Fitting a minibinder to an arginine repressor

A surface built largely from alanine, threonine and other short residues gives a binder little to hold. The site considered here, on the arginine repressor of Boudabousia liubingyangii, mixes such residues with a few larger hydrophobic side chains and several aspartates. The chemical problem is to cover the nonpolar parts closely without stranding polar groups away from water or a partner.

The target sequence is MSRAKRLRAIKDLIDNQVIGSQSELQTALENAGFKVTQATISRDLLELGATRVRGVGGSFRYVLSGDHLKADPAFNPRRAQTTTVTIESIRIAQNQIVVRTLTGAAQFLAAAIDSLDEERILGTIAGDDTILLICENQTDANDVAEFLQNTYS

The starting binder, a 90-residue helical minibinder, is SLAEKFAKEFERIYKKAKNKENLPETAKQLLELFKETIEKALKEERELKRRSKKGGSGKERRKARKFRRRLRRLYKGFPRIRRYLIKYIQ

Folding the sequences together gives this model.
């Protein structure tokens, strides 16, 4: 199959489907008749200028460079900001991250965080309005907290 | 199944809440987050049923634990969301 057909297929897939990882893209390409390695996919995404943006619920989606304002309404970067209304504060204590939420939101925000499959988070406990996240060290806690702040606050 | 039970209850609440003019923006955001959590739980349940109980591999056991954890979060969170929203959807 030609390179041009492969790039067009990738563009069509990320425009028309929610694809949040290279593994998902590889599977979608295989279903479309393209057998490619993840290394090839990574180079193709760079060539297309594809970037990953966050949707509602912590999901990621690839979009083409320059199309940020044309993003699917379900995965608008501004919708990720509206999700942050449920976070009241984020604090760090050594390797621990304490997130305060709107009453009742902690379990569902924690479910969204679980979906990230963030390996730097060793464990998460959620109550009614509080989420405790445990990281391996303070550097990881700082990085994860910054990520959560930018994503949900 | 429990995931299907939550999906049915959510749909009932969502339809009533969607039509209310005074629903706060935070309530709308929480409903959307709840919807996505349920949809993921249903997808995970179907995948576990298809792949089977005979697997027993570390990968399949990890997927099963992830699914049970998502159900536990739904179970713990649903009564609070329902109590919060009931003022708006009666």
């Amino acid at each position: 199959m030609s390179r041009a057909k492969r790039l067009r297929a990738i563009k069509d897939l990320i425009d028309n489907q929610v694809i949040g990882s290279q593994s998902e893209l590889q599977t979608a390409l295989e279903n479309a008749g393209f057998k490619v390695t993840q290394a090839t996919i990574s180079r193709d995404l760079l060539e297309l200028g594809a970037t990953r943006v966050r949707g509602v619920g912590g999901s990621f989606r690839y979009v083409l460079s320059g199309d940020h304002l044309k993003a699917d309404p379900a995965f608008n970067p501004r919708r990720a900001q509206t999700t942050t209304v449920t976070i009241e504060s984020i604090r760090i204590a050594q390797n621990q991250i304490v997130v305060r939420t709107l009453t009742g939101a902690a379990q569902f925000l924690a479910a969204a965080i679980d979906s990230l499959d963030e390996e730097r988070i060793l464990g998460t406990i959620a109550g009614d309005d509080t989420i405790l996240l445990i990281c391996e060290n303070q550097t990881d806690a700082n990085d994860v907290a910054e990520f959560l702040q930018n994503t949900y606050s | 199944s429990l995931a299907e039970k939550f999906a049915k209850e959510f749909e009932r609440i969502y339809k009533k809440a969607k039509n209310k003019e005074n629903l706060p923006e935070t309530a709308k955001q929480l409903l959307e987050l709840f919807k996505e959590t349920i949809e993921k739980a249903l997808k995970e349940e179907r995948e576990l049923k298809r792949r089977s109980k005979k697997g027993g591999s570390g990968k399949e056991r990890r997927k099963a634990r992830k699914f049970r954890r998502r159900l536990r979060r739904l179970y713990k969170g649903f009564p609070r969301i329902r109590r919060y929203l009931i003022k708006y959807i009666q």

All structures and effects on binding described here are computed, and only experiments could confirm them. The starting design has no reliably predicted placement on the target. Each variant is made from the incumbent, the best design so far, and compared with it.

The variant N19D+Q29I+T37S is expected to enhance affinity. A defined complex appears, with the binder's second helix setting Ile29 against the target's Leu102 and Ser37 against the target's Phe108. Asp19, in the first helix, makes no lasting contact. Isoleucine is a more natural partner for leucine than polar glutamine is, and serine needs less room than threonine beside an aromatic ring. Either could matter, but the swaps arrive together and share the credit. This variant becomes the incumbent.

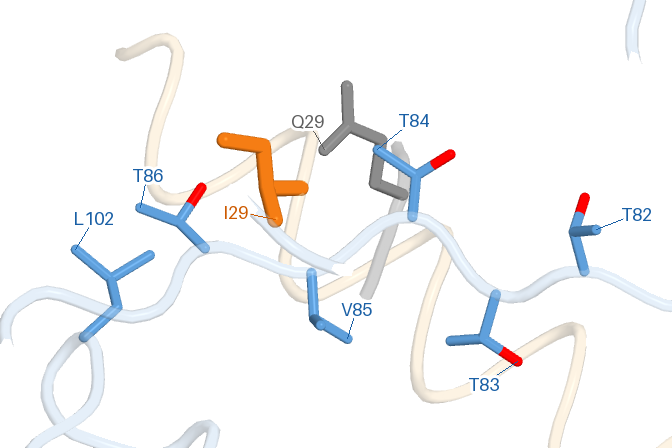
Q29I near target Val85, Thr86 and Leu102, with the old side chain gray, the new one orange and target residues blue. In every panel, a dashed line is a polar contact in that particular model; a bond that most other predictions lack is treated as absent in the text.

With L30A+L33V+E36A, predicted binding is much weaker. In the incumbent's second helix, Leu30 rests on target Gly104 and Ala105, Leu33 lies against Val85 and Phe108, and Glu36 grazes Thr82 and Thr83. Once all three are shortened, the binder has no dependable placement. Smaller side chains probably leave gaps that the target's short residues cannot fill, so the incumbent stays.

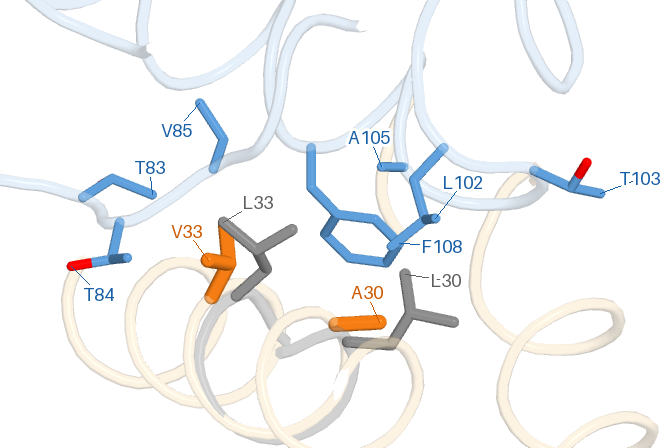
L33V and L30A overlaid on the earlier pose, near target Val85, Ala105 and Phe108.

S37D ranks far lower on its own. The binder's Ser37 sits against target Phe108, and aspartate there leaves the model unable to settle on a complex. A carboxylate is costly to strip of water, and a phenyl ring offers little in return, which is the likely reason. Serine is kept.

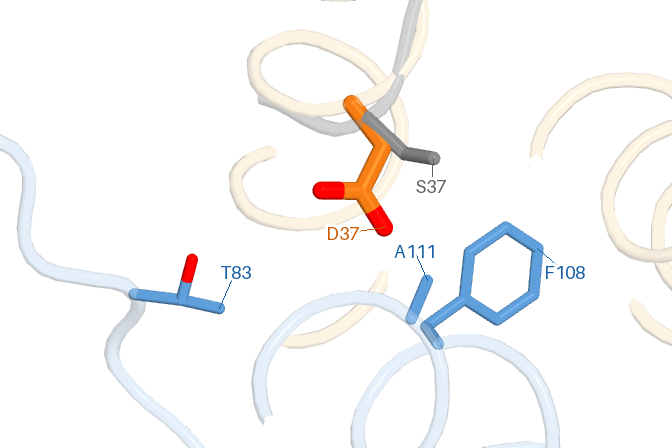
S37D overlaid on the earlier pose, near target Thr83, Phe108 and Ala111.

For L30V+F78S, the predicted effect is strongly negative. The binder's Leu30 had covered target Gly104 and Ala105, while Phe78, in the third helix, only brushed Phe108. No clear docking position survives. Both swaps remove hydrophobic bulk, which could loosen the interface or the packing between the binder's own helices. Neither is retained.

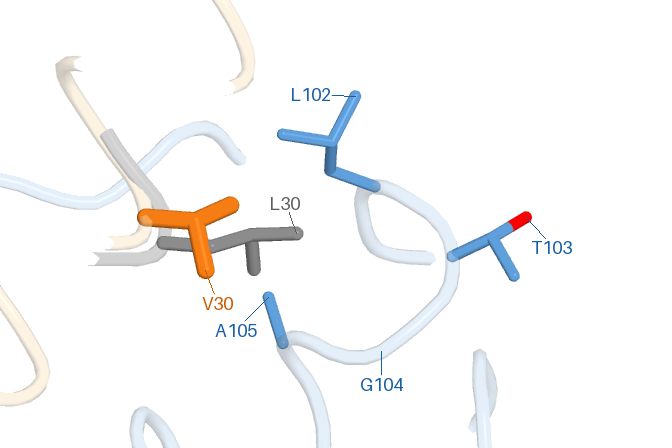
L30V overlaid on the earlier pose, near target Leu102, Gly104 and Ala105.

Next, R80K comes out behind in the prediction. Arg80, on the binder's third helix, lies against target Asp128 and forms a salt bridge with it. Lysine preserves the charge, yet the placement becomes uncertain. This suggests that arginine's longer reach or its broad guanidinium group, which can donate several hydrogen bonds, matters here. Arginine stays.

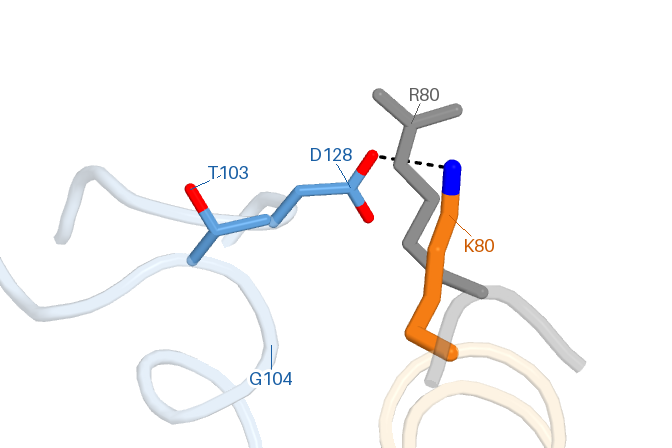
R80K beside target Thr103, Gly104 and Asp128.

G77E is expected to reduce affinity sharply. The binder's Gly77, also in the third helix, makes only glancing contact with target Gln107 and Phe108, and with glutamate no convincing complex forms. A light contact need not mean spare room, since glycine may be what lets the helix approach so closely. The swap is discarded.

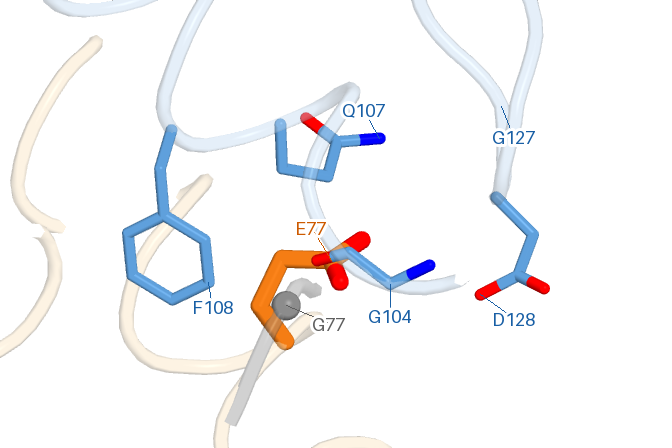
G77E overlaid on the earlier pose, near target Gln107, Phe108 and Asp128.

G77T ranks far below the incumbent too. Threonine is smaller than glutamate and neutral, but putting it opposite target Gln107 and Phe108 likewise leaves the binder without a settled position. Charge alone therefore cannot explain both results, and crowding is the simpler inference. Gly77 remains.

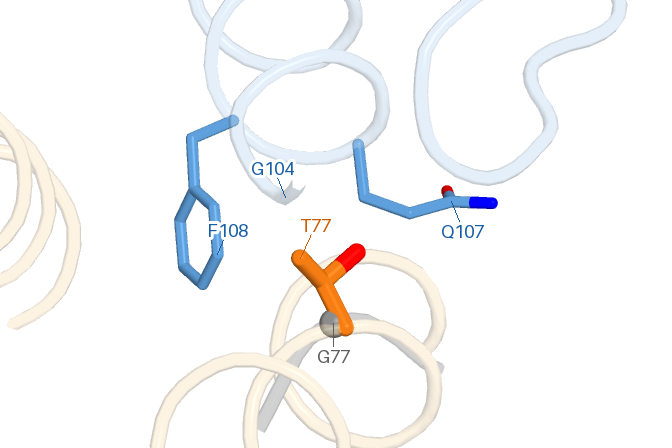
G77T overlaid on the earlier pose, near target Gly104, Gln107 and Phe108.

Predicted binding falls steeply with L30I+E36D+R80E, and the complex becomes ill-defined. Isoleucine changes the shape of the binder side chain over target Gly104 and Ala105, and aspartate shortens the one near Thr82 and Thr83. Glutamate replaces the salt bridge to target Asp128 with a meeting of like charges. That reversal is an obvious suspect, though it is not isolated. The incumbent holds.

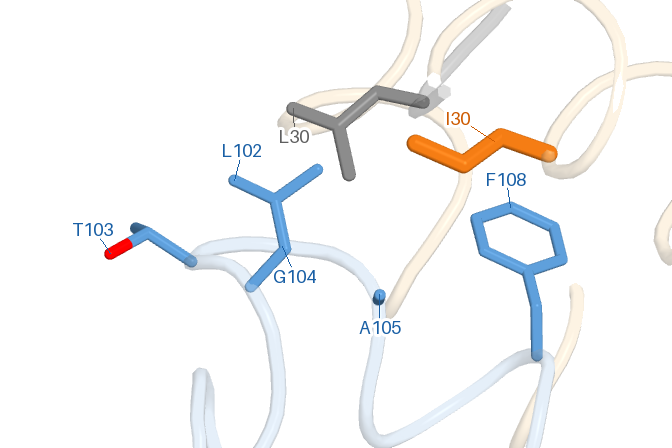
L30I among target Leu102, Gly104, Ala105 and Phe108.

T26D+E32Q+E36D, all in the second helix, comes out ahead in the prediction. The binder's Asp26 leans on target Leu102 as threonine did, position 32 still has no regular partner, and Asp36 gives up the faint contact with Thr82 and Thr83. Nearby, binder Leu30 now reaches Leu102 and Leu33 reaches Ala105. The benefit may come from this closer hydrophobic seating, although no single swap can claim it. All three pass into the new incumbent.

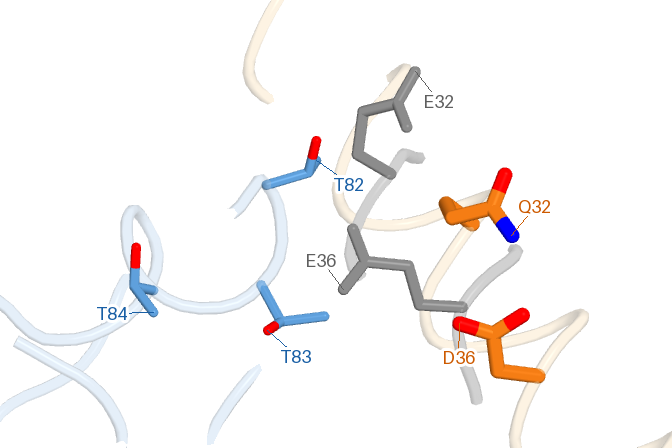
E36D and E32Q near target Thr82, Thr83 and Thr84.

The combination L30F+F78I+R80H has a large negative predicted effect, and leaves no trustworthy pose. Phenylalanine may be too bulky where binder Leu30 fitted against target Leu102, Gly104 and Ala105. Isoleucine alters the light touch on Phe108, and histidine, shorter and mostly neutral, is a poor substitute for arginine's salt bridge to Asp128. Their separate costs are unknown, and none is adopted.

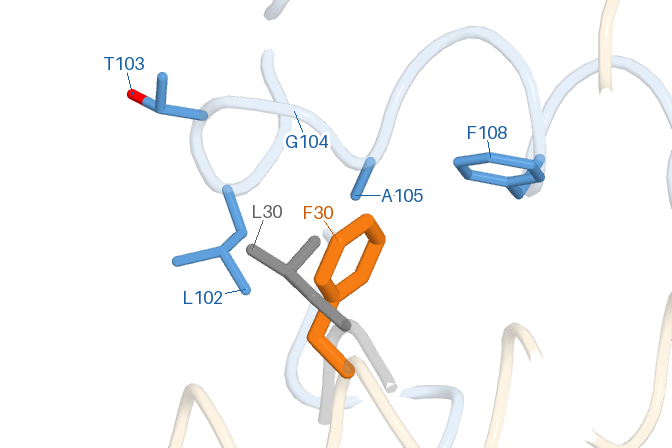
L30F overlaid on the earlier pose, near target Leu102, Gly104 and Ala105.

R73H+F78K+R80Y ranks lower. This time the binder stays docked. Its Arg73, in the third helix, had formed a salt bridge with target Asp114. His73 hydrogen-bonds to that residue instead, while still engaging Gln107, Ala110 and Ala111. Lys78 skims Phe108 as its predecessor did, and Tyr80 lies on Gly127 and Asp128 without a salt bridge.

Elsewhere, binder Leu33 gains contact with Thr86 and Lys66 bonds to the backbone of Ser115, while Arg69 loses its bond to the backbone of Thr124. These exchanges apparently do not repay the lost charge pairs, and the incumbent is unchanged.

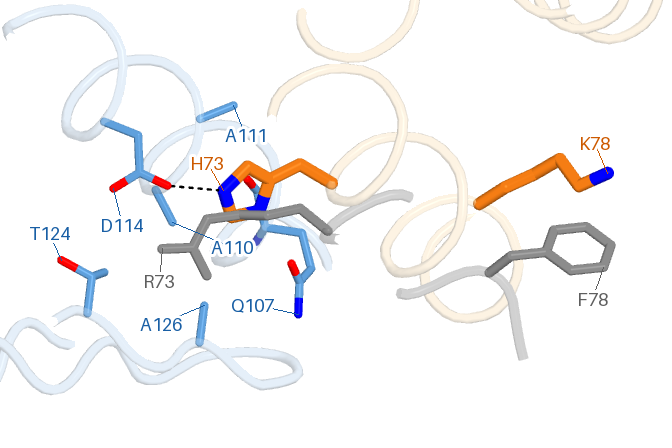
R73H and F78K, with target Gln107, Ala110, Ala111 and Asp114.

For E44F, predicted binding is stronger. Neither residue at this position in the binder's second helix makes steady contact with the target. The changes occur elsewhere: binder Arg70 settles against target Ser115, Arg73 against Asp114 and Phe78 against Phe108, while Leu30 lets go of Leu102, Gly104 and Ala105. An indirect adjustment favoring the third helix is plausible, but the contacts do not show how it arises. Phe44 joins the incumbent.

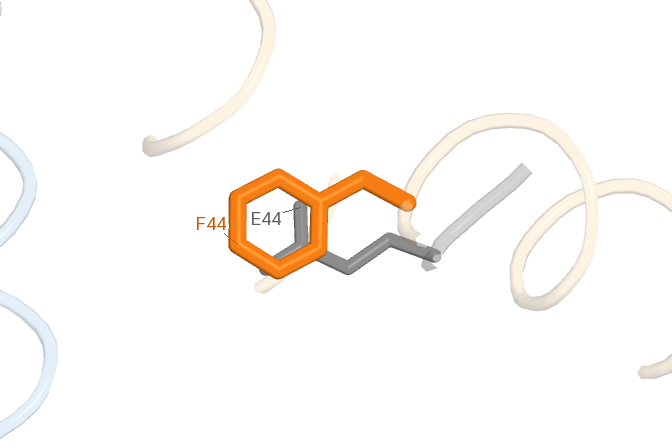
E44F with the old binder overlaid on the new pose, and no target residue close enough to draw.

Alone, R73N is expected to weaken binding greatly. The binder's Arg73 stretches across target Ala110 and Ala111, packs and pairs with Asp114, and hydrogen-bonds to the backbone of Thr124. Asparagine merely grazes Gln107 and Ala111, and a new salt bridge from binder Arg83 to Asp128 does not compensate. Arginine seems to serve twice over, with a long stem to cover the alanines and a charged tip for the polar groups beyond. It is retained.

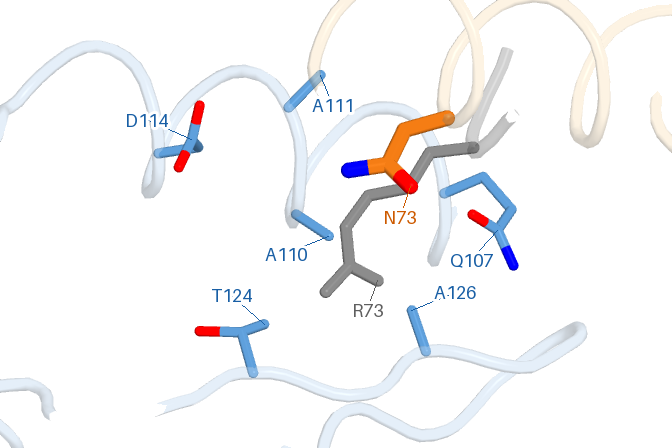
R73N near target Gln107, Ala111, Asp114 and Thr124.

I29Q+S37T+R80Y comes out far behind in the prediction, with no reliable placement. It undoes the early swaps that put binder Ile29 against target Val85 and Leu102 and Ser37 against Phe108, and it removes the salt bridge to Asp128. Tyr80 was compatible with docking in an earlier variant, so suspicion falls on the reversions, without distinguishing between them. The incumbent stands.

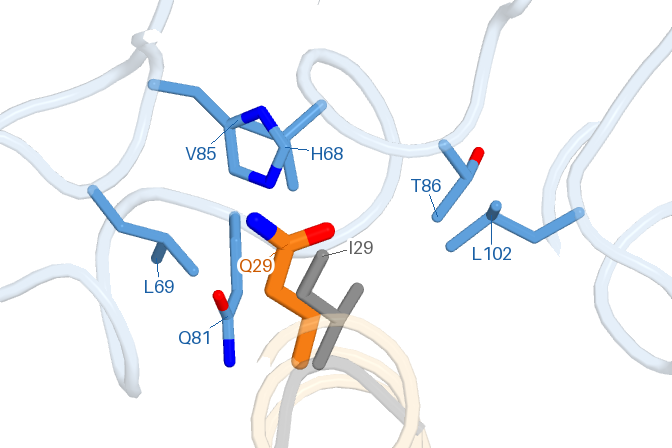
I29Q overlaid on the earlier pose, near target Val85, Thr86 and Leu102.

The predicted effect of D26N is negative. The binder shifts, and Asn26 packs against target Leu102, which Asp26 by now only brushes. More contact at one position thus does not guarantee a better design. The lost charge or the altered pose may be responsible, but the contacts leave this unexplained. Asp26 is kept.

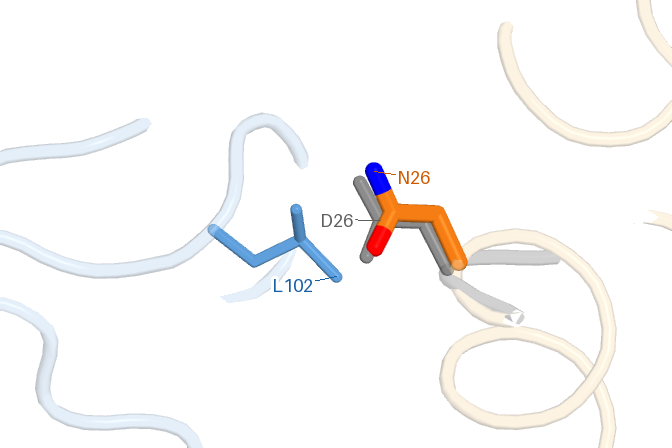
D26N beside target Leu102, with the old binder overlaid on the new pose.

D36E+Y84L ranks higher, again with a shift in pose. The binder's Asp36 had come to hydrogen-bond with target Thr82, whereas the longer glutamate bonds to Thr84, including its backbone. In the third helix, Leu84 keeps tyrosine's contact with Thr103 but not with Gly104, and binder Leu30 regains Leu102. Longer reach at one spot and less bulk at the other may seat the helices better. Both swaps enter the incumbent, restoring the original residue at 36 in a changed setting.

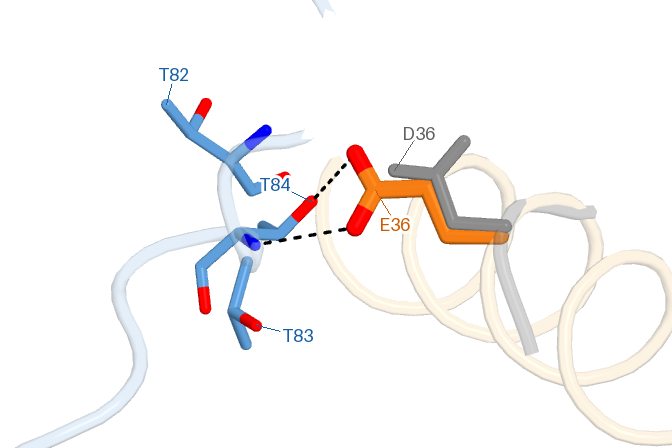
D36E near target Thr82, Thr83 and Thr84, with the old binder overlaid on the new pose.

With I29K+Q32D+I81Y, expected affinity drops considerably. The binder's Lys29 still lies on target Leu102, but brings a charge to a hydrophobic contact. Asp32 loses glutamine's slight touch on Thr84, and Tyr81 meets Gly104 where isoleucine met Phe108. As the pose moves, binder Phe78 also leaves Phe108 and Asp26 leaves Leu102. New contacts from Glu36 to Phe108 and from Arg70 to Ser115 seem a poor trade for that nonpolar packing. The variant is set aside.

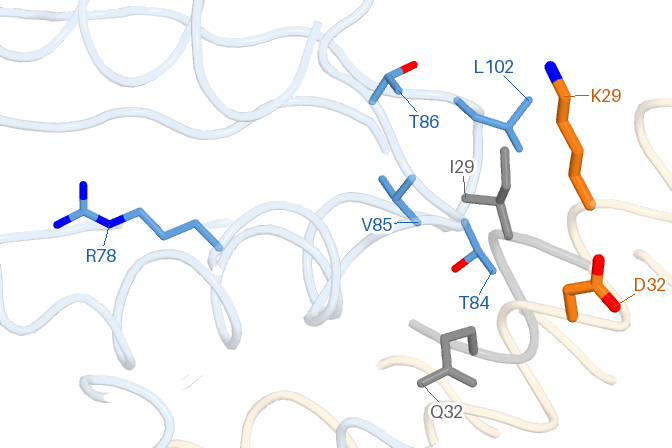
I29K and Q32D near target Thr84, Val85 and Leu102.

G56V+K66I gives weaker predicted binding and a shifted pose. Position 56, in a binder loop, stays clear of the target either way, though valine could restrict the loop's shape. In the third helix, Lys66 formed a salt bridge with target Asp117, which isoleucine only just reaches. Losing that pair is the more direct explanation, but the loop swap may contribute. Neither is carried forward.

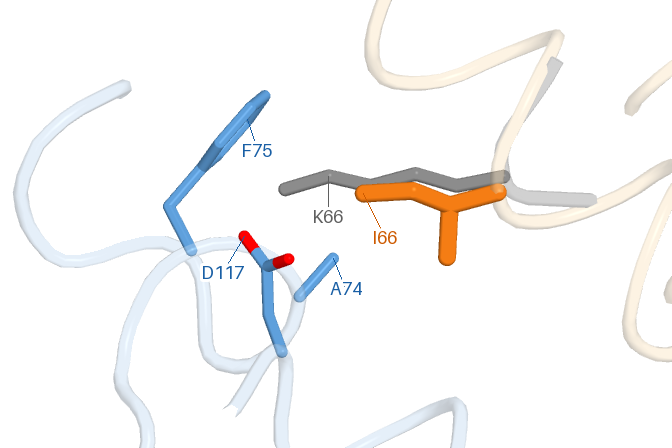
K66I near target Ala74, Phe75 and Asp117, with the old binder overlaid on the new pose.

The best design overall carries N19D+T26D+Q29I+E32Q+T37S+E44F+Y84L. It ranks far above the start and has a confidently predicted interface. Its sequence is SLAEKFAKEFERIYKKAKDKENLPEDAKILLQLFKESIEKALKFERELKRRSKKGGSGKERRKARKFRRRLRRLYKGFPRIRRLLIKYIQ

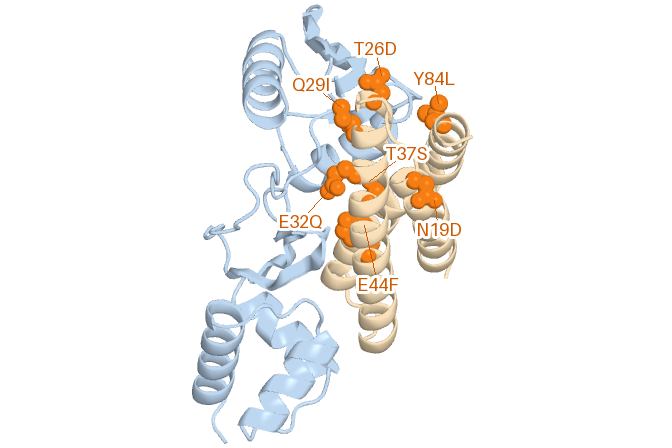
The final complex, with the target pale blue, the binder pale orange and side chains that differ from the start as orange spheres.

Against this target, the predictions favor a close-fitting hydrophobic center supplied by two binder helices. Ile29 and Leu30 cover target Leu102, with Asp26 alongside. Leu33, Leu74, Phe78 and Ile81 gather around target Phe108, and Leu84 meets Thr103. Small residues are preferred at binder positions 37 and 77, serine and glycine respectively.

Around that center, the predictions favor long, positively charged binder side chains facing the target's aspartates: Arg73 for Asp114, Arg80 for Asp128, and Lys66 and Arg70 for Asp117. Binder Glu36 and Lys40 add hydrogen bonds to target Thr84 and Thr83, and Phe44 helps without touching the target.

The clearest things to avoid, each tested alone, are aspartate at binder position 37, a side chain at 77, shorter replacements for Arg73 or Arg80, and asparagine in place of Asp26. Reshaping Leu30 or making position 29 polar also looks unfavorable in the predictions, though that evidence comes only from combined swaps.